# Fitting a nanobody to a helical face of an IrrE-like protein

This site, on an IrrE N-terminal-like domain-containing protein from Bacillaceae, mixes greasy helical surface with acidic side chains. The chemical problem is to cover the first while leaving the second with water or polar partners.

Target sequence: MQILIGRPDINRYMNALIDIVESMGGRVRLSTENRVSFKPDLTVTVPPVADQENLYALAHETGHLIDYIEGNLDYDMWISNRPYRINAEMKAWVNAYHLLKEMDAPLEEWEQHVQRKLFTYFQYEEVS

Starting nanobody: EVQLVESGGGLVQAGGSLRLSCVASGISIDGQAMAWYRQPPGNERDWVATIYDRLTLYADSVKGRFTVSRDNAKNTLYLQMNSLEPEDTATYYCWDKNNNIWGQGTLVTVSS

In silico complex, binder last:
């Protein structure tokens, strides 16, 4: 059981995901200093704040964990090959949606969350 | 004292079915994620399935063939294994992650 600050209903869903990660042999690191991430040592990192953004981020990184333990995520390619990474991110969002839906978690901000994350992969450089 | 006891393993022909049980004592399985793992001969333990509330997750190699379930009144976790293949041959364990306790395991041998 992890201690999270924020909305109590979101806290419950995030703690359920932590339990799920741990049941698969992973662990969740709660950090204000580290970026949201999944690492091949099976560590998922998210902020210790219970809100919808962090719930979705945790579900997304759990999606990477699932793909990784199944041998469906090649970490070197994920880091070094942009088309591969985009595909891997899409798979993680599909996994995350499944987890959230099966938990009856709130999805009203799901579209905006995915849209913002996709935008960061398709960022363009503006000439000022 | 927390204990997990697996049972239901045995020898079965390819294409057959088995139902494994994991009886827990000293903890309640209700309200937490519970998992099945398997250890093929000479290999590491691999995750097979997780159940939390009504959410079920499965390793790709067993999806559509295995079903995890629980009976909270009996404090028992189940794994229904259908369409068994020789590659499913392993010792099967249930795991209590909170106490890091494994059962002794139950051997499943699938013959061709």
């Amino acid at each position: 059981m992890q201690i999270l600050i924020g909305r109590p209903d979101i806290n419950r869903y995030m703690n359920a995901l932590i339990d799920i990660v741990e049941s698969m042999g992973g662990r969740v690191r709660l950090s204000t200093e580290n970026r949201v991430s999944f690492k091949p040592d099976l560590t998922v990192t998210v902020p210790p704040v219970a809100d919808q953004e962090n719930l979705y981020a945790l579900a997304h990184e759990t999606g990477h964990l699932i793909d990784y333990i199944e041998g469906n995520l090649d970490y070197d390619m994920w880091i070094s090959n942009r088309p591969y990474r985009i595909n891997a991110e899409m798979k993680a969002w599909v996994n995350a949606y499944h987890l959230l839906k099966e938990m009856d978690a709130p999805l009203e901000e799901w579209e905006q969350h995915v849209q913002r994350k996709l935008f960061t992969y398709f960022q363009y450089e503006e000439v000022s | 004292e927390v204990q997990l006891v697996e049972s239901g393993g045995g020898l079965v022909q390819a294409g057959g079915s088995l139902r494994l049980s994991c009886v827990a004592s000293g903890i309640s399985i209700d309200g937490q994620a519970m998992a099945w793992y398997r250890q093929p001969p000479g290999n590491e333990r691999d995750w097979v399935a997780t159940i939390y509330d009504r959410l079920t997750l499965y390793a790709d190699s067993v999806k559509g063939r295995f079903t995890v379930s629980r009976d909270n009144a009996k404090n028992t976790l189940y794994l229904q294994m259908n369409s068994l293949e020789p590659e499913d041959t392993a010792t099967y364990y249930c795991w209590d992650k909170n106490n890091n306790i494994w059962g002794q395991g139950t051997l499943v041998t699938v013959s061709s």

Structures and outcomes here all come from computation, with nothing measured in an assay. Numbering runs sequentially along each chain, without an antibody scheme. Every replacement is in the nanobody, and each candidate is built from and compared with the incumbent, the best design so far.

## A33->K, R54->Q and L55->G

Q: Is this candidate predicted to be the better binder?

A: No, it is predicted to be far worse, with no reliable placement on the target. In the incumbent, CDR1's A33 rests against target D19 and I20. In CDR2, R54 forms a salt bridge with target D104, and L55 covers target I20, L99 and E102. Crowding, lost charge and lost hydrophobic cover could each contribute.

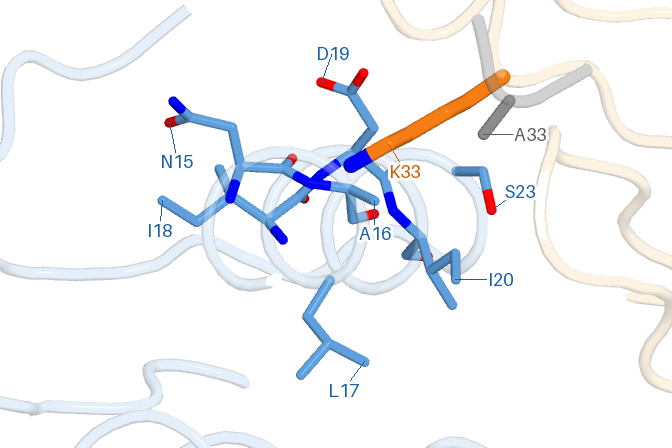
A33->K overlaid on the earlier pose near target D19 and I20, with the old side chain gray, the new one orange and target residues blue. Dashes in these pictures mark polar contacts in a single prediction; the text follows the consensus of the predictions, so the two can differ.

## W95->M

Q: Is predicted binding gained or reduced with W95->M in CDR3?

A: Greatly reduced. W95 lies against target S23, and with methionine no dependable complex emerges. The broad, rigid ring may support the binding face in a way a flexible chain cannot.

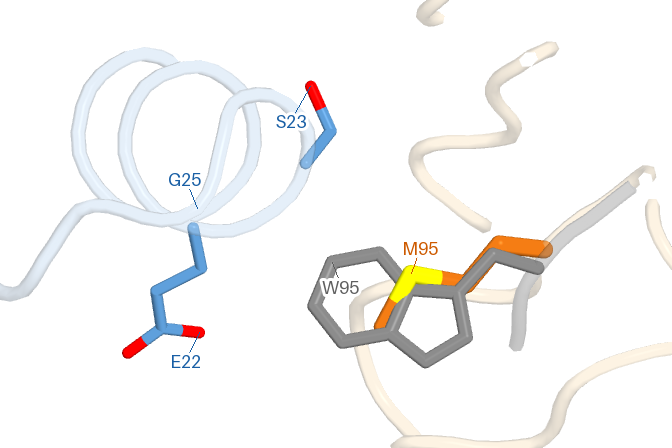
W95->M overlaid on the earlier pose near target E22, S23 and G25.

## Q32->L

Q: Would ordering Q32->L in CDR1 be expected to give me a better binder?

A: No, a worse one. Q32 only grazes target D19, and leucine makes no lasting contact. A greasy side chain probably has little to offer at this polar edge.

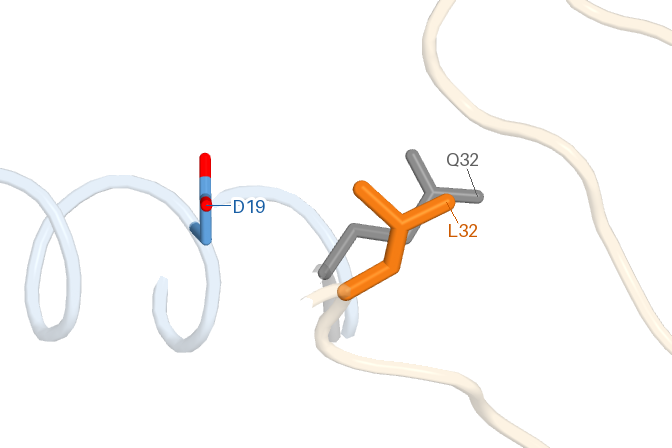
Q32->L beside target D19.

## G31->E, Y52->E and T56->I

Q: What happens to modelled binding with these replacements?

A: It gets much weaker, and the pose becomes uncertain. CDR1's G31 and CDR2's T56 only brush target D19 and H98, respectively, while Y52 covers target A16 and I20. Trading that ring for a charge, and adding acid near D19, are plausible but unseparated causes.

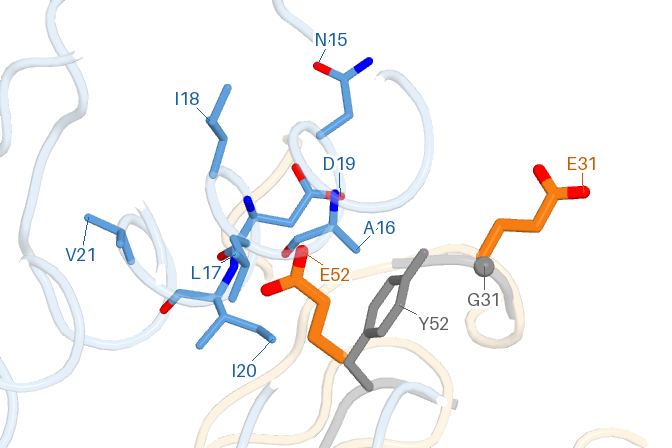
Y52->E and G31->E overlaid on the earlier pose near target A16, D19 and I20.

## T50->H

Q: Does T50->H in CDR2 leave the target bound more firmly in the model?

A: No, far less firmly. T50 hydrogen-bonds to target S23, whereas the histidine candidate finds no convincing pose. Histidine can hydrogen-bond too, but its ring is probably too large here.

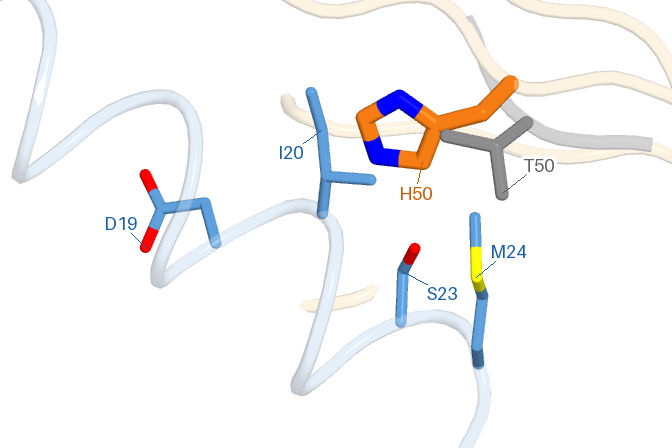
T50->H near target I20, S23 and M24.

## Y52->L, L55->G and L57->F

Q: Is this CDR2 candidate predicted to be the better binder?

A: No, it is predicted to be comparable, so the incumbent stays. L52 keeps the contacts with target A16 and I20 and adds D19. G55 retains just a faint touch on target E102, but F57 extends from target L99 to I20 and E102. The phenyl ring appears to cover the surface that L55 vacates.

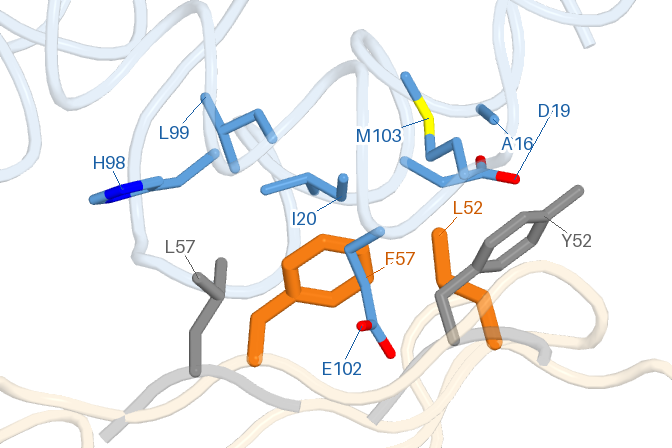
L57->F and Y52->L near target A16, I20, L99 and E102.

## L55->I

Q: Is predicted binding gained or reduced with L55->I?

A: Gained, and this candidate becomes the incumbent. Isoleucine keeps target L99 and E102 while exchanging I20 for M103. Nearby, nanobody R54 adds a salt bridge to target E102, and L57 shifts from target L99 to M24. The earlier branch in the side chain may help the whole loop settle.

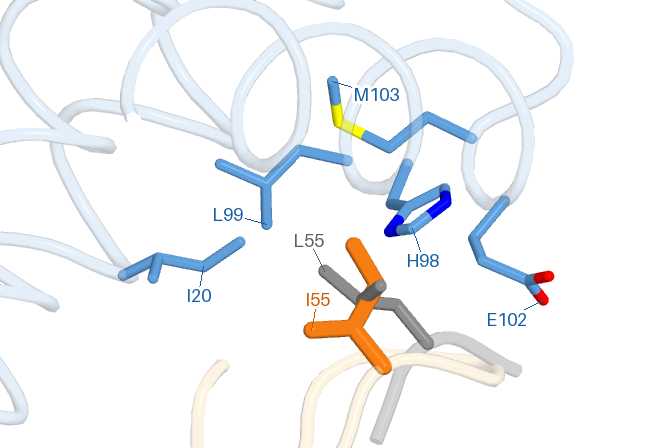
L55->I among target I20, L99, E102 and M103.

## D53->K

Q: Would ordering D53->K in CDR2 be expected to give me a better binder?

A: No, a worse one. D53 skims target E102, and lysine merely skims M103. Reversing the charge beside an acid looks attractive, but no salt bridge forms. These faint contacts do not explain the decline.

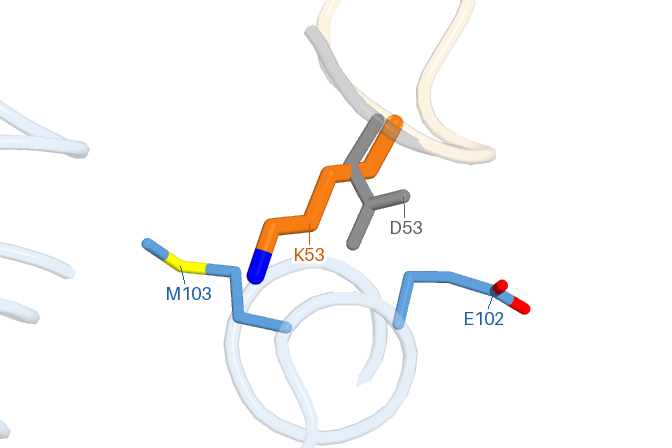
D53->K near target E102 and M103.

## A35->L, D53->L and R54->G

Q: What happens to modelled binding with this combination?

A: It gets much weaker, leaving no trustworthy pose. CDR1's A35 and CDR2's D53 have only marginal contacts, with target S23 and E102. R54, however, pairs with target E102 and D104 and hydrogen-bonds to the E102 backbone. Losing that side chain is a likely cost, though either leucine could also hurt.

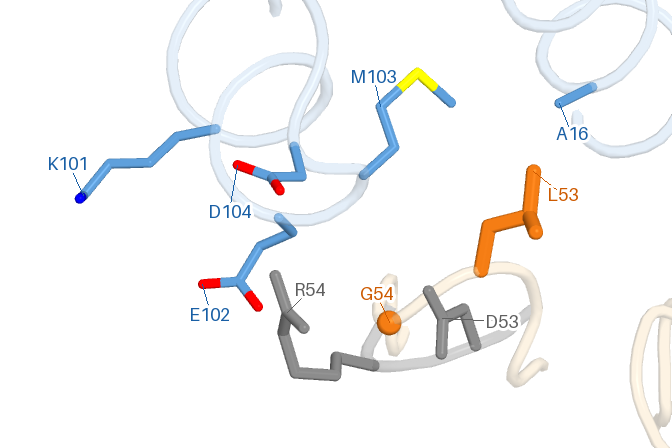
R54->G and D53->L near target E102, M103 and D104.

## A33->V

Q: Does A33->V leave the target bound more firmly in the model?

A: Yes, more firmly, and valine is carried forward. The incumbent's alanine contacts target D19, while valine also reaches I20. Its extra methyl groups seem to fill a small gap against the helix.

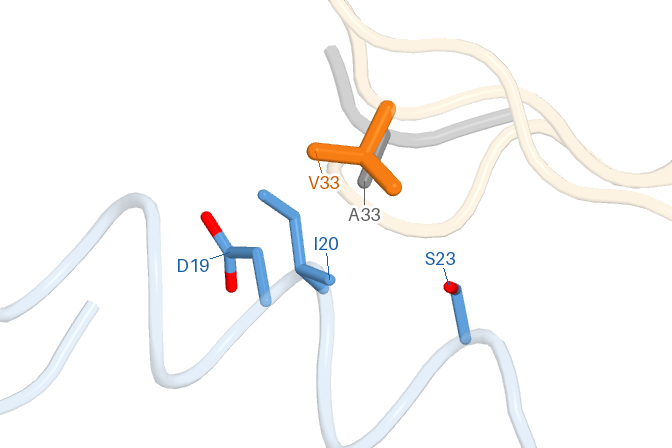
A33->V beside target D19, I20 and S23.

## D53->N

Q: Is the D53->N candidate predicted to be the better binder?

A: No, it is predicted to be comparable and is not kept. The slight contact with target E102 disappears and nothing stable takes its place. Removing this negative charge alone apparently matters little.

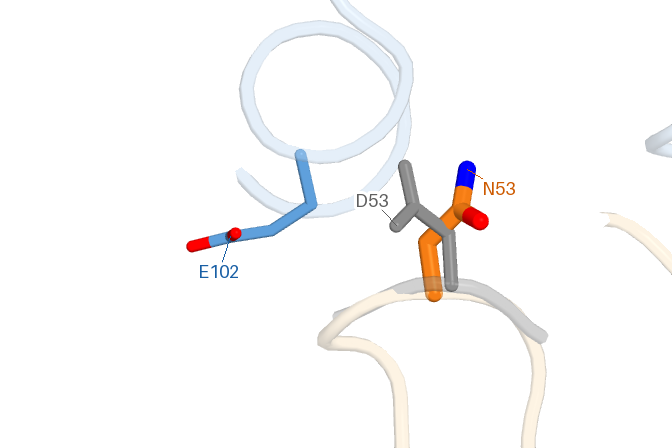
D53->N near target E102.

## A35->D

Q: Is predicted binding gained or reduced with A35->D?

A: Sharply reduced, with no credible docking. A35 makes only glancing contact with target S23, but that need not mean there is room to spare. Aspartate probably pushes both bulk and a poorly hydrated charge into a confined spot.

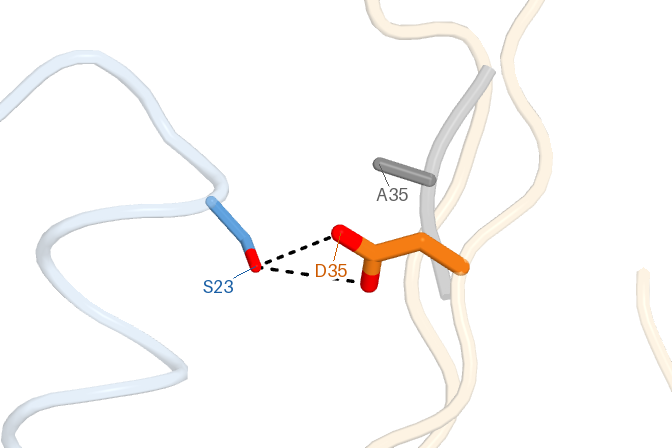
A35->D beside target S23.

## L57->Y

Q: Would ordering L57->Y be expected to give me a better binder?

A: No, a worse one. Tyrosine keeps leucine's contacts with target M24 and I66 and adds L99. However, nanobody R54 loses its salt bridge to target D104 and its hydrogen bond to the E102 backbone. With position 55 still filled, the larger ring may displace the loop.

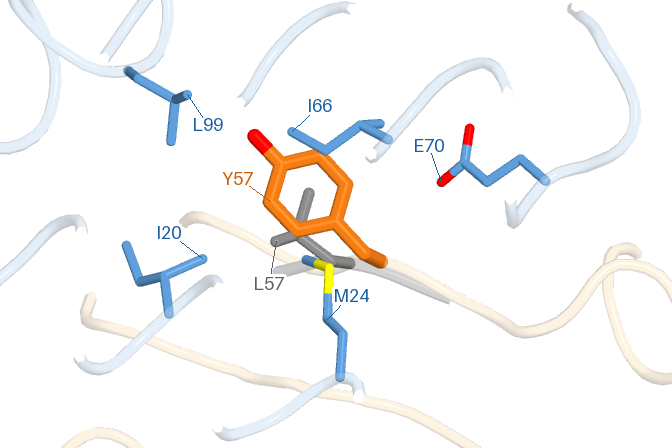
L57->Y among target M24, I66 and L99.

## D53->N, I55->L and N98->T

Q: What happens to modelled binding with these replacements together?

A: It improves, making this the incumbent. N53 rests against target M103 and hydrogen-bonds to its backbone. L55 keeps target L99, E102 and M103 and adds a backbone-to-backbone hydrogen bond with E102. In CDR3, T98 preserves asparagine's hydrogen bond to target D19.

Nanobody R54 now bonds to the target K101 backbone and main chain to main chain with E102, while V33 reaches target A16 and W95 leaves S23. Closer backbone pairing may explain the gain. D53->N alone makes little difference, so the credit belongs to the combination.

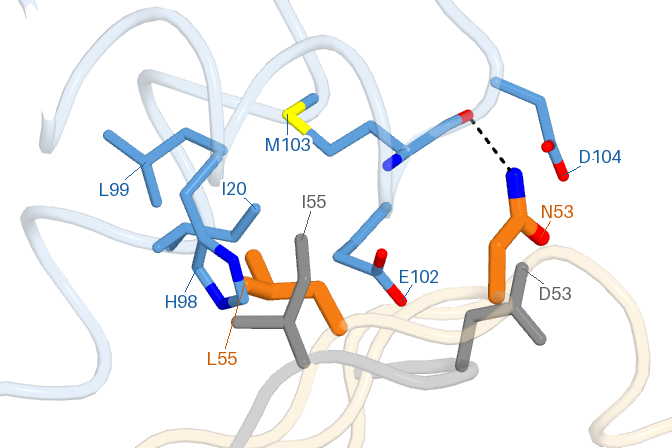
I55->L and D53->N near target L99, E102 and M103.

## A35->R, Y52->M and L57->I

Q: Does this candidate leave the target bound more firmly in the model?

A: No, far less firmly. R35 gains a salt bridge to target D19, but the pose shifts. M52 trades target I20 for Y13, and I57 gives up target M24, I66 and L99 for I20. Framework Y37 and W47 lose their holds on target S23 and M24, respectively. The new ion pair seems poor compensation for the disturbed fit.

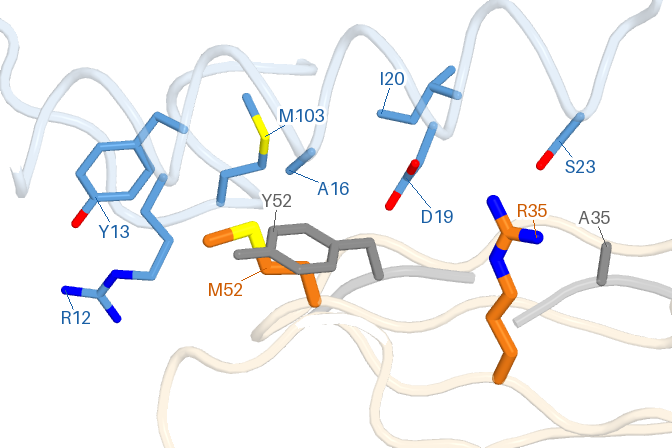
Y52->M and A35->R near target Y13, A16, D19 and S23.

## Y52->L, N53->G and T98->D

Q: Is this candidate predicted to be the better binder?

A: No, it is predicted to be far worse. Where Y52 covers target A16, I20 and M103, leucine only brushes A16. G53 loses the bond to the target M103 backbone, and D98 puts a like charge beside target D19 in place of a hydrogen bond. Nanobody V33 also loses target A16 and I20. Since an earlier combination tolerates L52, leucine alone cannot be blamed.

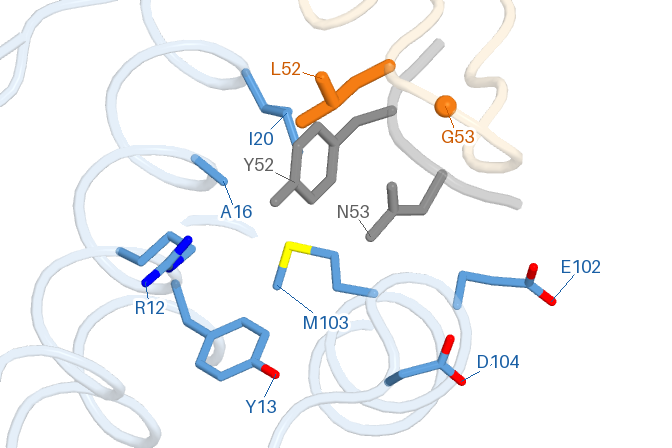
Y52->L and N53->G near target A16, I20 and M103.

## V33->Q, Y52->H and L55->Q

Q: Is predicted binding gained or reduced with these replacements?

A: Greatly reduced, and no well-defined complex results. The incumbent's V33, Y52 and L55 together cover target A16, I20, L99 and M103. More polar side chains probably suit that greasy patch poorly, though their separate effects are unknown.

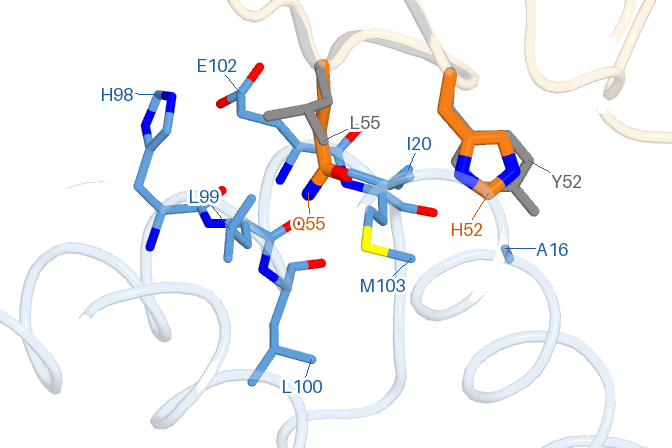
L55->Q and Y52->H overlaid on the earlier pose near target A16, I20, L99 and M103.

## What this target wants

The best design carries A33->V, D53->N and N98->T, with position 55 back at leucine. It is predicted to bind far better than the start, through a confidently modelled interface.

Final nanobody: EVQLVESGGGLVQAGGSLRLSCVASGISIDGQVMAWYRQPPGNERDWVATIYNRLTLYADSVKGRFTVSRDNAKNTLYLQMNSLEPEDTATYYCWDKTNNIWGQGTLVTVSS

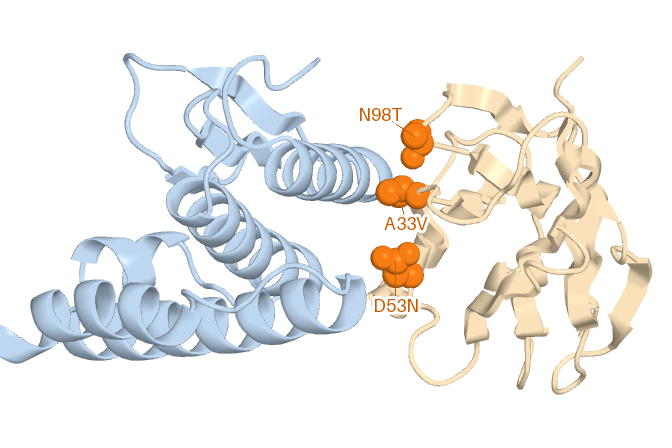
The final complex, with the target pale blue, the nanobody pale orange and side chains that differ from the start as orange spheres.

The predictions favor close hydrophobic cover: compact V33 and aromatic Y52 over target A16 and I20, leucine or isoleucine at 55 against target L99 and M103, and L57 and W47 around target M24. They also favor keeping small residues at 35 and 50, with T50 bonding to target S23, and retaining W95.

Around that patch, the favored design supplies polar partners. Its R54 pairs with target E102 and D104, K97 with D19 and E22, and K63 with E70. Its T98 hydrogen-bonds to target D19, while Y37, N53, R54 and L55 engage the target backbone. Several of these roles are inferred from the structure alone.

The predictions argue against bulk or charge at 35, histidine at 50, tyrosine at 57, leucine at 32 and lysine at 53. Less certainly, since the evidence comes from combinations, they disfavor acids near target D19 and polar replacements over the greasy patch. An added contact is not expected to help if it unsettles the surrounding fit.